# A helical minibinder against a peptidase C39-like domain

The target is a peptidase C39-like domain-containing protein from *Lentibacillus amyloliquefaciens*.

Target sequence: MPTGCEATSLAMLLGWGCDRPVSKFEVADALPKGDKVHITESGWRGAHPNKAFVGNPYTDSDDGSYGVFEGPILQTLETFMPGAGINLTGRPFKTILNIVRSGKPVLVWTTLEQRETFFGLSWTDEEGDETDWYENEHAVVLTGIEGNNIMAHDPHTGRAEHYDRVSFEQNWYALGCRAVTLRQAY

Starting minibinder sequence: RDDDDDDEEDEEKERLFREIRREKERLNSMQKAAGIKDPELLLEAWDVFRRVRRIMRKFDAGEPRKFEISELERLLRRIRELIRRIR

Here is the predicted structure of the unmutated complex.
Amino acid sequence: MPTGCEATSLAMLLGWGCDRPVSKFEVADALPKGDKVHITESGWRGAHPNKAFVGNPYTDSDDGSYGVFEGPILQTLETFMPGAGINLTGRPFKTILNIVRSGKPVLVWTTLEQRETFFGLSWTDEEGDETDWYENEHAVVLTGIEGNNIMAHDPHTGRAEHYDRVSFEQNWYALGCRAVTLRQAY
Amino acid sequence: RDDDDDDEEDEEKERLFREIRREKERLNSMQKAAGIKDPELLLEAWDVFRRVRRIMRKFDAGEPRKFEISELERLLRRIRELIRRIR
């Protein structure tokens, strides 16, 4: 479940963009996958989450599986909807809100239940690239704005949720301002 | 059942969780700075990190009552012992 939130969120986004339902298992099948996190004499090692899903997306066991960021998500999006993915990572928060107001869903990285970030672990991949992982990393799909509330579909609860705008912005920023949307075909 | 006992137990679990998190961060820093050369200590570190990860996720999900105080106390002692042996 927790290791599948990104796949579930992407399936929701693709369901909006495609003329058919897309299951989280189809998405998980298509995601590039890399090494689980494990300890070595020289430190913690594993895939970089912006290069591949770290470990096994089908399990929630404590096997060193973690998750994935926007790079592999965009790569997977390309296989379902060539040319449709838009990388919003690093854009101003106002840009994210304007896109959501226009009626387009936005996949974002945030914290579980909008709690403050909770550092977990750092590791290095085979190329020497380091990453930090927060234990409460999560992904959701933003669907609307209503006053000071941001509306989202949350794969953890399986339903629509309302988040306080101020705390959501802080959590999004702390998770690296990561976001993805679709270029609508029309 | 006495509500004060439940509140006191929850506060103690929260306190133990914060200590576990702090000591895990110390272990992370020690491993990053110098590594862990002893294979048995590496295996213990692996098990400790996996168990801490499970606890952190359940606490973050609002489910601290799934853990006994004695279980948290044992884990905290394991982390502290591991830190001592690596030094």
């Amino acid at each position: 479940m927790p290791t599948g939130c990104e796949a579930t969120s992407l399936a929701m986004l693709l369901g909006w963009g495609c003329d058919r339902p897309v299951s989280k298992f189809e998405v998980a099948d298509a995601l590039p996958k890399g090494d689980k996190v494990h300890i070595t004499e020289s430190g913690w090692r594993g895939a970089h989450p912006n290069k591949a899903f770290v470990g096994n997306p089908y399990t929630d066991s404590d096997d060193g599986s973690y998750g994935v960021f926007e790079g592999p998500i965009l790569q997977t999006l390309e296989t379902f909807m060539p040319g449709a993915g838009i990388n919003l990572t690093g854009r101003p928060f106002k840009t994210i809100l304007n896109i959501v107001r226009s009626g387009k869903p936005v996949l974002v990285w945030t914290t579980l239940e909008q709690r403050e970030t909770f550092f977990g672990l750092s590791w290095t991949d085979e190329e020497g690239d380091e990453t930090d992982w927060y234990e409460n990393e999560h992904a959701v799909v933003l669907t609307g704005i209503e006053g000071n509330n941001i509306m989202a579909h949350d794969p953890h609860t399986g339903r629509a949720e309302h988040y306080d705008r101020v705390s959501f912005e802080q959590n999004w920023y702390a998770l690296g301002c990561r976001a993805v949307t679709l270029r609508q075909a029309y | 059942r006495d509500d004060d006992d439940d509140d006191e137990e929850d506060e103690e679990k929260e306190r133990l969780f914060r200590e576990i998190r702090r000591e895990k961060e110390r272990l992370n820093s020690m491993q990053k700075a110098a590594g862990i050369k002893d294979p048995e200590l590496l295996l213990e570190a692996w098990d400790v990190f996996r168990r801490v990860r499970r606890i952190m996720r359940k606490f973050d999900a609002g489910e601290p009552r799934k853990f006994e105080i004695s279980e948290l106390e044992r884990l905290l002692r394991r982390i502290r012992e591991l830190i001592r042996r690596i030094r």

No experimental measurements stand behind this account: the structures and the binding effects alike are computational predictions.

## Helix 2 at position 53, and positions 28 and 56

The first candidate carries one replacement in helix 2 of the binder, R to H at position 53. Per the model, R to H at position 53 probably lowers affinity for the target. Neither the baseline nor the candidate is placed reliably on the target, so no contacts exist to explain the result. The replacement does trade a long, fully charged side chain for a shorter one that is mostly neutral at physiological pH. The baseline stays as it was.

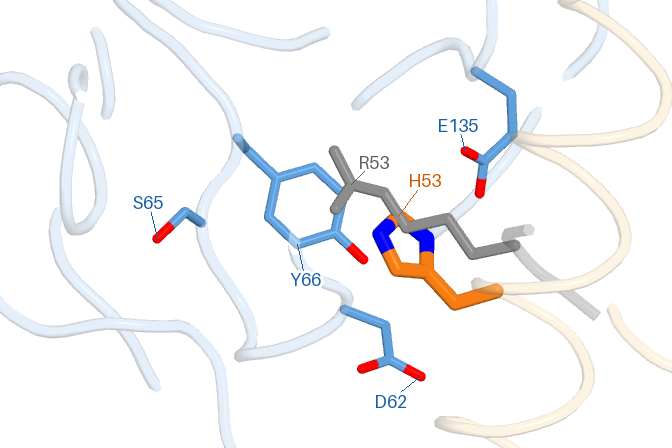
Close-up of R to H at position 53, with target residues D62, S65, Y66 and E135; the old side chain is gray, the new one orange and the target's residues blue. Throughout, dashed lines are the polar contacts of just the one model drawn; the discussion ignores those that don't recur across predictions.

The next candidate combines N to A at position 28, in helix 1, with M to N at position 56, in helix 2. Our calculations indicate that the pair strongly favors complex formation with the target, and it becomes the baseline. The model now places the binder with confidence. A28 rests against the target's F119, while N56 lies against F118 and hydrogen-bonds to N136. A plausible reason is that each side chain suits its neighbors: a small nonpolar one beside an aromatic ring, and an amide beside another amide. The two replacements arrive together, so neither can be credited alone.

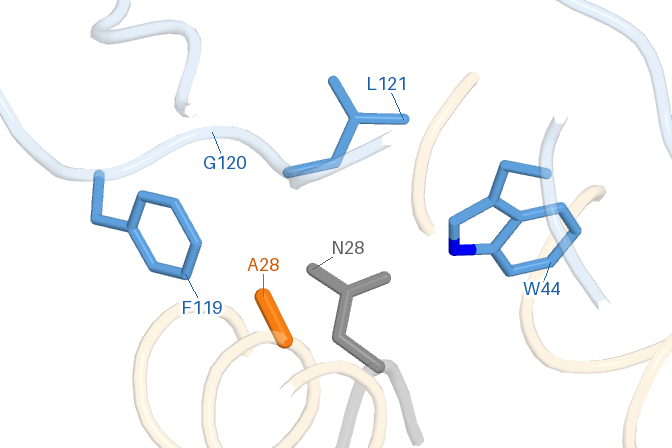
Close-up of N to A at position 28, with target residues W44, F119, G120 and L121.

Two arginines change in the following candidate: R to Y at position 21, in helix 1, and R to Y at position 53, in helix 2. The double variant is predicted to bind the target far worse, and the baseline is kept. In the baseline, R21 lies against the target's F118. R53 does more: its side chain hydrogen-bonds to the backbone of S65, contacts Y66 and E135, and forms a salt bridge with E135. The candidate has no dependable pose. Tyrosine carries no positive charge to pair with E135, which may be part of the cause, though the share owed to position 21 is unknown.

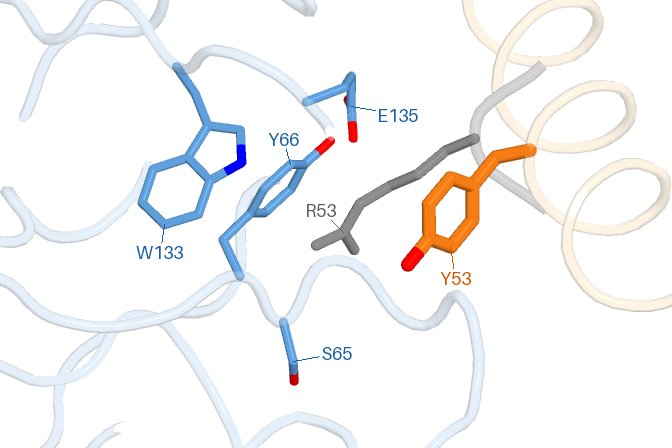
Close-up of R to Y at position 53, laid onto the earlier design's pose, with target residues S65, Y66, W133 and E135.

## The F119 strand and the R115 edge

The next candidate makes two conservative replacements, E to D at position 25 in helix 1 and D to E at position 60 in helix 2. With both in place, the binder is predicted to hold the target far less firmly, so the baseline stands. There, E25 touches F118 and F119 and its side chain hydrogen-bonds to the backbone of F119, while D60 contacts L112 and R115 and forms a salt bridge with R115. Both replacements keep the negative charge and alter only the length of the side chain. Charge alone therefore seems insufficient, but the contacts do not show which change matters more.

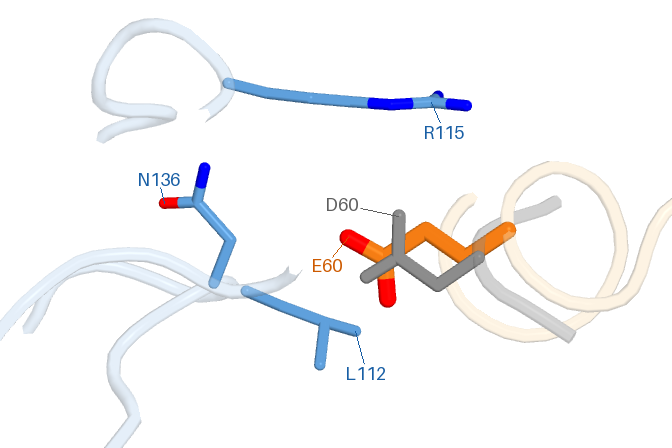
Close-up of D to E at position 60, with target residues L112, R115 and N136.

K to D at position 24, in helix 1, is paired with L to Y at position 43, in helix 2. Per the model, this pair probably lowers affinity for the target by a large margin, and the baseline is retained. The K24 side chain hydrogen-bonds to the backbone of F119 and G120, and L43 sits against the target's I39. With the replacements, the pose is no longer reliable. Reversing the charge at position 24 while shortening the side chain could plausibly forfeit those hydrogen bonds, but the effect of Y43 cannot be separated from it.

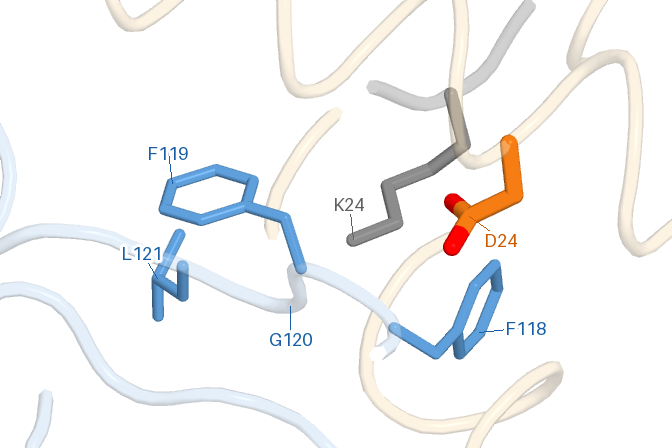
Close-up of K to D at position 24, with target residues F118, F119, G120 and L121.

Position 28 in helix 1 returns in the next candidate, with A to Y as the only replacement. Our calculations indicate that A to Y at position 28 strongly disfavors complex formation with the target, and the baseline does not change. A28 makes a close contact with F119, and the tyrosine variant loses the confident placement altogether. Aromatic character might seem a match for F119, but the likelier issue is size: tyrosine is much bulkier than alanine and probably does not fit in the space between helix and strand.

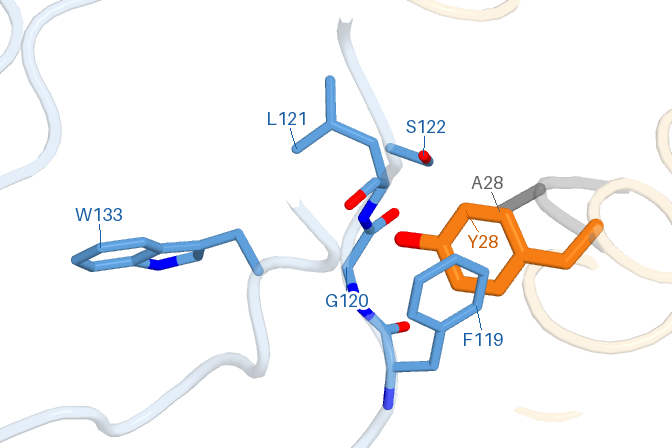
Close-up of A to Y at position 28, laid onto the earlier design's pose, with target residues F119, G120, L121, S122 and W133.

## W44, L121 and the F119 strand

The next candidate replaces F with I at position 49, in helix 2. The F to I variant is predicted to bind the target better, and it becomes the baseline. Both side chains contact the same two target residues, W44 and L121, so the list of contacts does not explain the gain. What can be said is that this nonpolar spot accepts a smaller, branched aliphatic side chain in place of an aromatic ring.

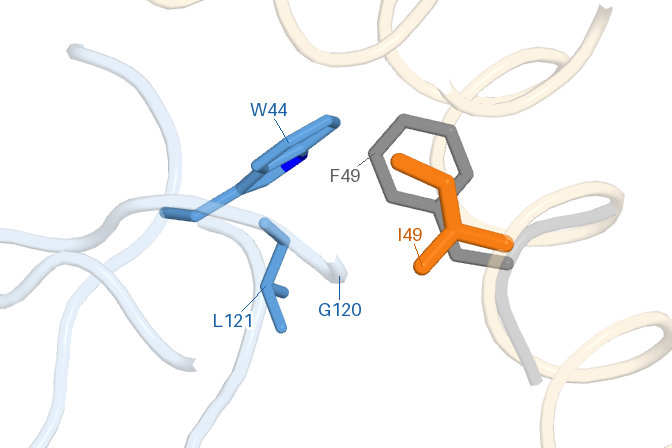
Close-up of F to I at position 49, with target residues W44, G120 and L121.

In helix 1, S is replaced by R at position 29. With this change, the binder is predicted to hold the target more firmly, and the candidate becomes the baseline. S29 has only a marginal contact with F119, whereas R29 lies squarely against it. The longer side chain probably covers more of the aromatic ring. Other contacts shift as well: A28 now also reaches L121 and K32 forms a salt bridge with the target's E130, while E25 loses its hydrogen bond to the backbone of F119.

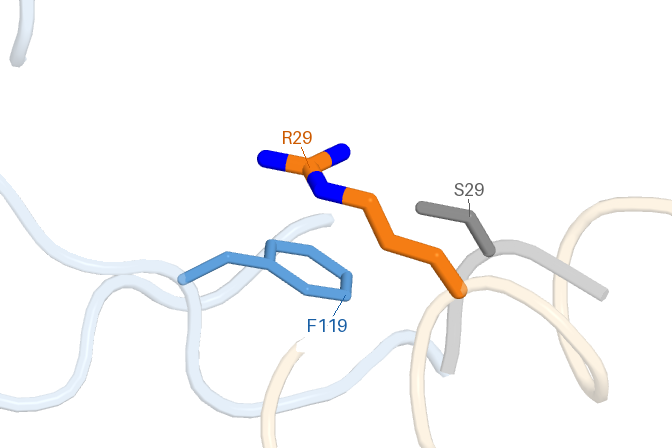
Close-up of S to R at position 29, with target residue F119.

The following candidate changes A to N at position 28. Per the model, A to N at position 28 probably lowers affinity for the target greatly, and the baseline is kept. A28 contacts F119 and L121, both nonpolar; with asparagine, no trustworthy pose remains. A polar amide is probably a poor match for these neighbors, and it is larger than alanine.

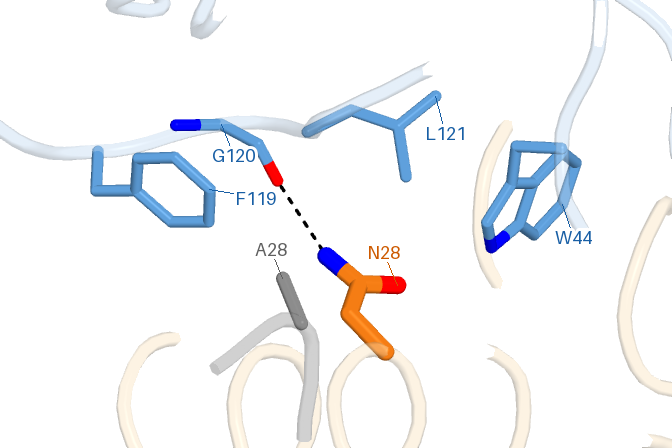
Close-up of A to N at position 28, with target residues W44, F119, G120 and L121.

## The D62 loop and position 25

Two helix 2 arginines are replaced together, R to F at position 51 and R to N at position 54. Our calculations indicate that the pair strongly disfavors complex formation with the target, so the baseline remains. R51 has no lasting contact with the target, but R54 touches D62 and forms a salt bridge with it. Asparagine is neutral and cannot keep that bridge, which may contribute to the loss of a confident pose. The part played by F51 is not isolated.

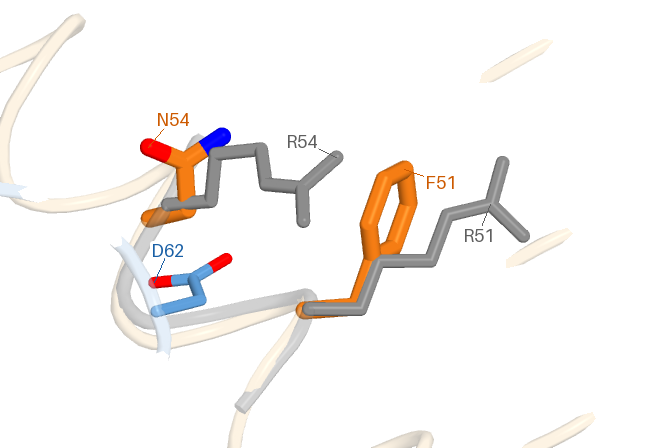
Close-up of R to F at position 51 and R to N at position 54, with target residue D62.

E to D at position 25, in helix 1, now appears on its own. The variant is predicted to bind the target far worse, and the baseline holds. In this baseline E25 contacts F119 only; with aspartate the placement becomes unreliable. The charge is preserved and the side chain is just one carbon shorter, so the contacts do not account for so large an effect. The result does suggest that this replacement could also have driven much of the earlier loss when it was paired with D to E at position 60.

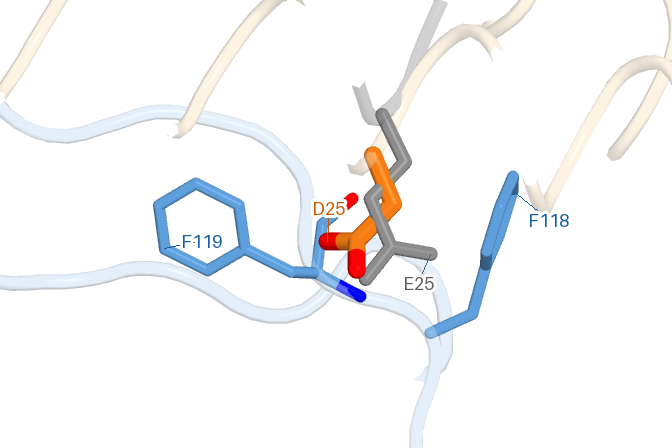
Close-up of E to D at position 25, with target residues F118 and F119.

Next comes R to L at position 50, in helix 2. With this replacement, the binder is predicted to hold the target about as firmly as before, and the baseline is not replaced. R50 only grazes D62 and D63, and L50 only grazes D62 and G64. Meanwhile R54 gives up its salt bridge with D62 and the binder's R57 forms one instead. The result is probably neutral because position 50 contributes little and one arginine stands in for another at D62.

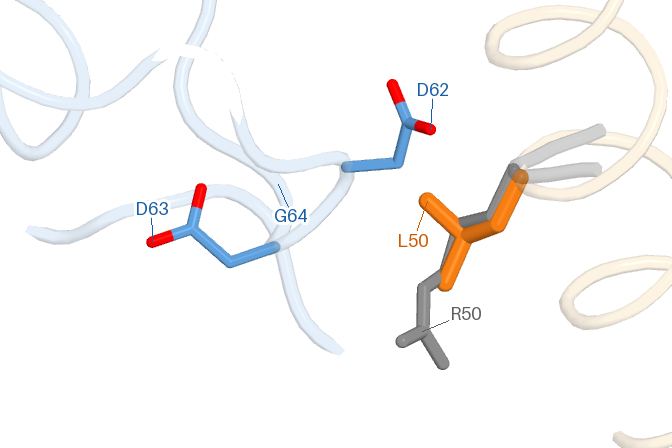
Close-up of R to L at position 50, with target residues D62, D63 and G64.

## The I39–W44 loop and the E135 strand

Two helix 2 replacements follow: L to V at position 43 and R to M at position 53. Per the model, the pair probably lowers affinity for the target by a wide margin, and the baseline stays. V43 keeps only a faint contact with I39, where L43 sits firmly. M53 touches Y66, G120, L121 and E135 but loses R53's hydrogen bond to the S65 backbone and its salt bridge with E135. K24 bridges to E135 instead, yet K32 loses its bridge to E130. Methionine's lack of charge is a likely contributor, though the smaller valine may matter too.

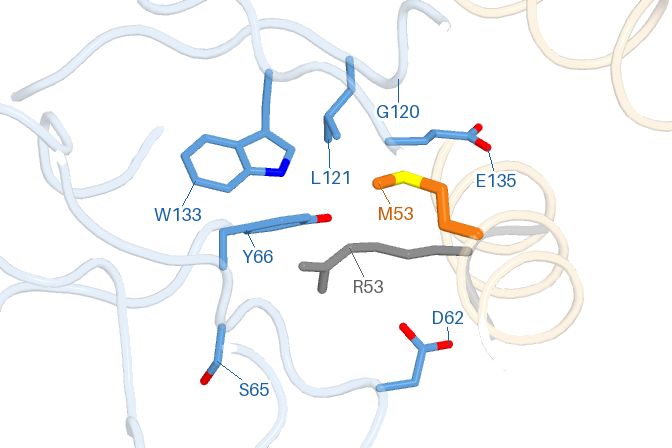
Close-up of R to M at position 53, with target residues D62, S65, Y66, G120, L121, W133 and E135.

L to Y at position 42, also in helix 2, is tested alone. Our calculations indicate that L to Y at position 42 strongly disfavors complex formation with the target, leaving the baseline in place. L42 rests against I39 and W44, and the tyrosine variant has no convincing pose. The added bulk and the polar hydroxyl are probably ill suited to this nonpolar contact.

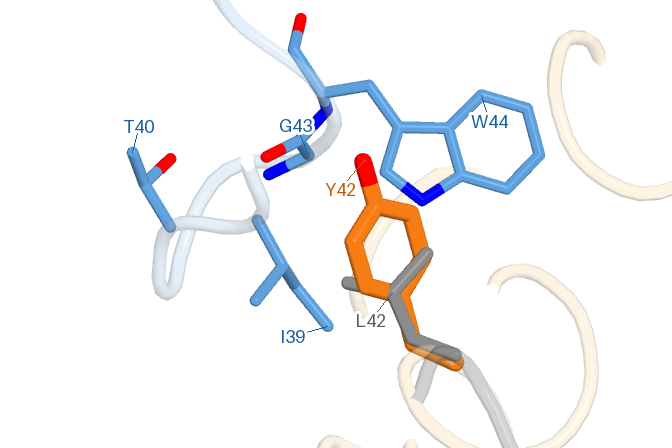
Close-up of L to Y at position 42, laid onto the earlier design's pose, with target residues I39, T40, G43 and W44.

A further candidate joins E to D at position 25 with L to I at position 42. The double variant is predicted to bind the target far worse, and the baseline persists. The contacts of E25 with F119 and of L42 with I39 and W44 are replaced by an uncertain placement. Since D25 alone is already predicted to be this damaging, the outcome says little about isoleucine, which is as nonpolar as leucine but differently branched.

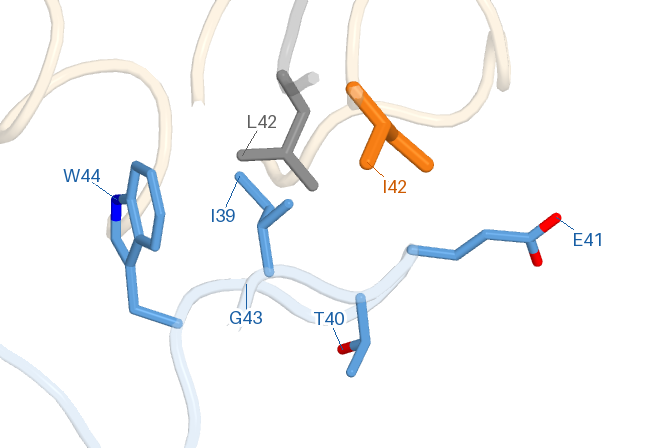
Close-up of L to I at position 42, with target residues I39, T40, E41, G43 and W44.

## The R115 edge and the ends of the interface

The next candidate combines E to S at position 25, in helix 1, with D to N at position 60, in helix 2. With both replacements, the binder is predicted to hold the target more firmly, and this becomes the baseline. S25 still contacts F119, and its side chain hydrogen-bonds to that residue's backbone. D60 has a salt bridge with R115, a contact with L112 and a hydrogen bond from its own backbone to H156. N60 gives up the bridge but touches both L112 and R115, hydrogen-bonds to N136, and makes a backbone hydrogen bond to R115. A neutral polar side chain probably suits N136 well here, but the two changes are not separated.

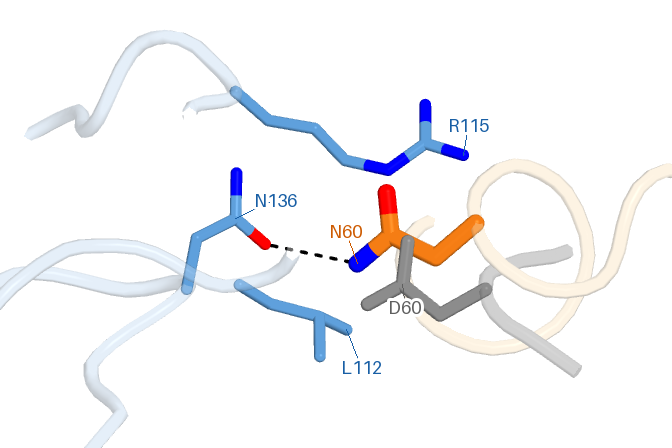
Close-up of D to N at position 60, with target residues L112, R115 and N136.

In helix 2, L to E at position 43 is combined with A to Y at position 61. Per the model, this pair probably lowers affinity for the target, and the baseline is unchanged. E43 still touches I39, and Y61 gains contacts with P2 and H156 where A61 has no lasting one. K24 also gains a salt bridge with E135. Against that, the binder's W46 loses L121, and N60 loses its contacts with R115. A charged side chain on nonpolar I39 is a plausible weakness, but the pair hides each residue's share.

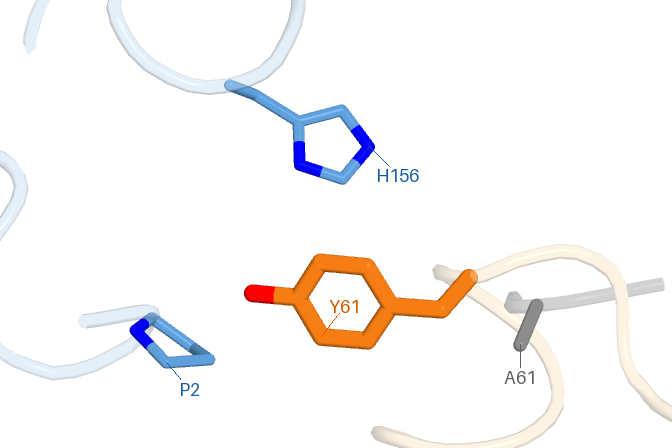
Close-up of A to Y at position 61, with target residues P2 and H156.

The overall best is therefore the candidate with S25 and N60, which also carries A28, R29, I49 and N56. It is predicted to bind far better than the starting design, with a confident interface.

Final minibinder sequence: RDDDDDDEEDEEKERLFREIRREKSRLARMQKAAGIKDPELLLEAWDVIRRVRRINRKFNAGEPRKFEISELERLLRRIRELIRRIR

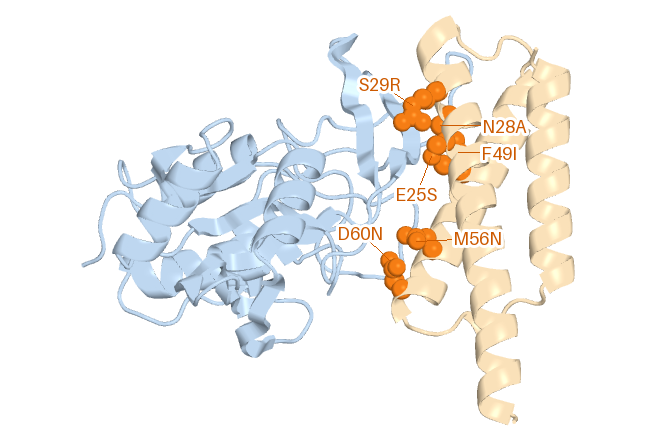
The whole final complex, with the target pale blue, the binder pale orange and the side chains that differ from the start shown as orange spheres.

## What this target wants from a binder

The predictions favor two helices that meet the F118–L121 strand and the I39–W44 loop. Position 28 calls for a small, nonpolar side chain against F119 and L121: tyrosine and asparagine each fail there alone. Beside it, a long arginine at position 29 is favored over serine. Position 25 accepts serine, at least alongside N60, but aspartate is best avoided, for reasons the contacts leave open.

On helix 2, positions 42, 46 and 49 supply nonpolar cover for I39, W44 and L121. Leucine is favored over tyrosine at 42, and isoleucine over phenylalanine at 49, while W46 is never varied. Leucine also looks sensible at 43, although every alternative there is tested with a second change.

Charge matters at the rim. Arginine at position 53 is the best supported choice opposite E135 and the S65 backbone, since histidine, tyrosine and methionine all accompany poorer predictions, the last two in pairs. K24 and K32 offer positive charge near the F119 backbone and the acidic E130 and D132; reversing it at 24 is unpromising, though tested only in a pair. An arginine near D62 seems useful, but 54 and 57 may share that role, and position 50 tolerates leucine. Asparagine at 56 and 60 fits the polar surroundings of N136, with the caveat that both arrive in pairs.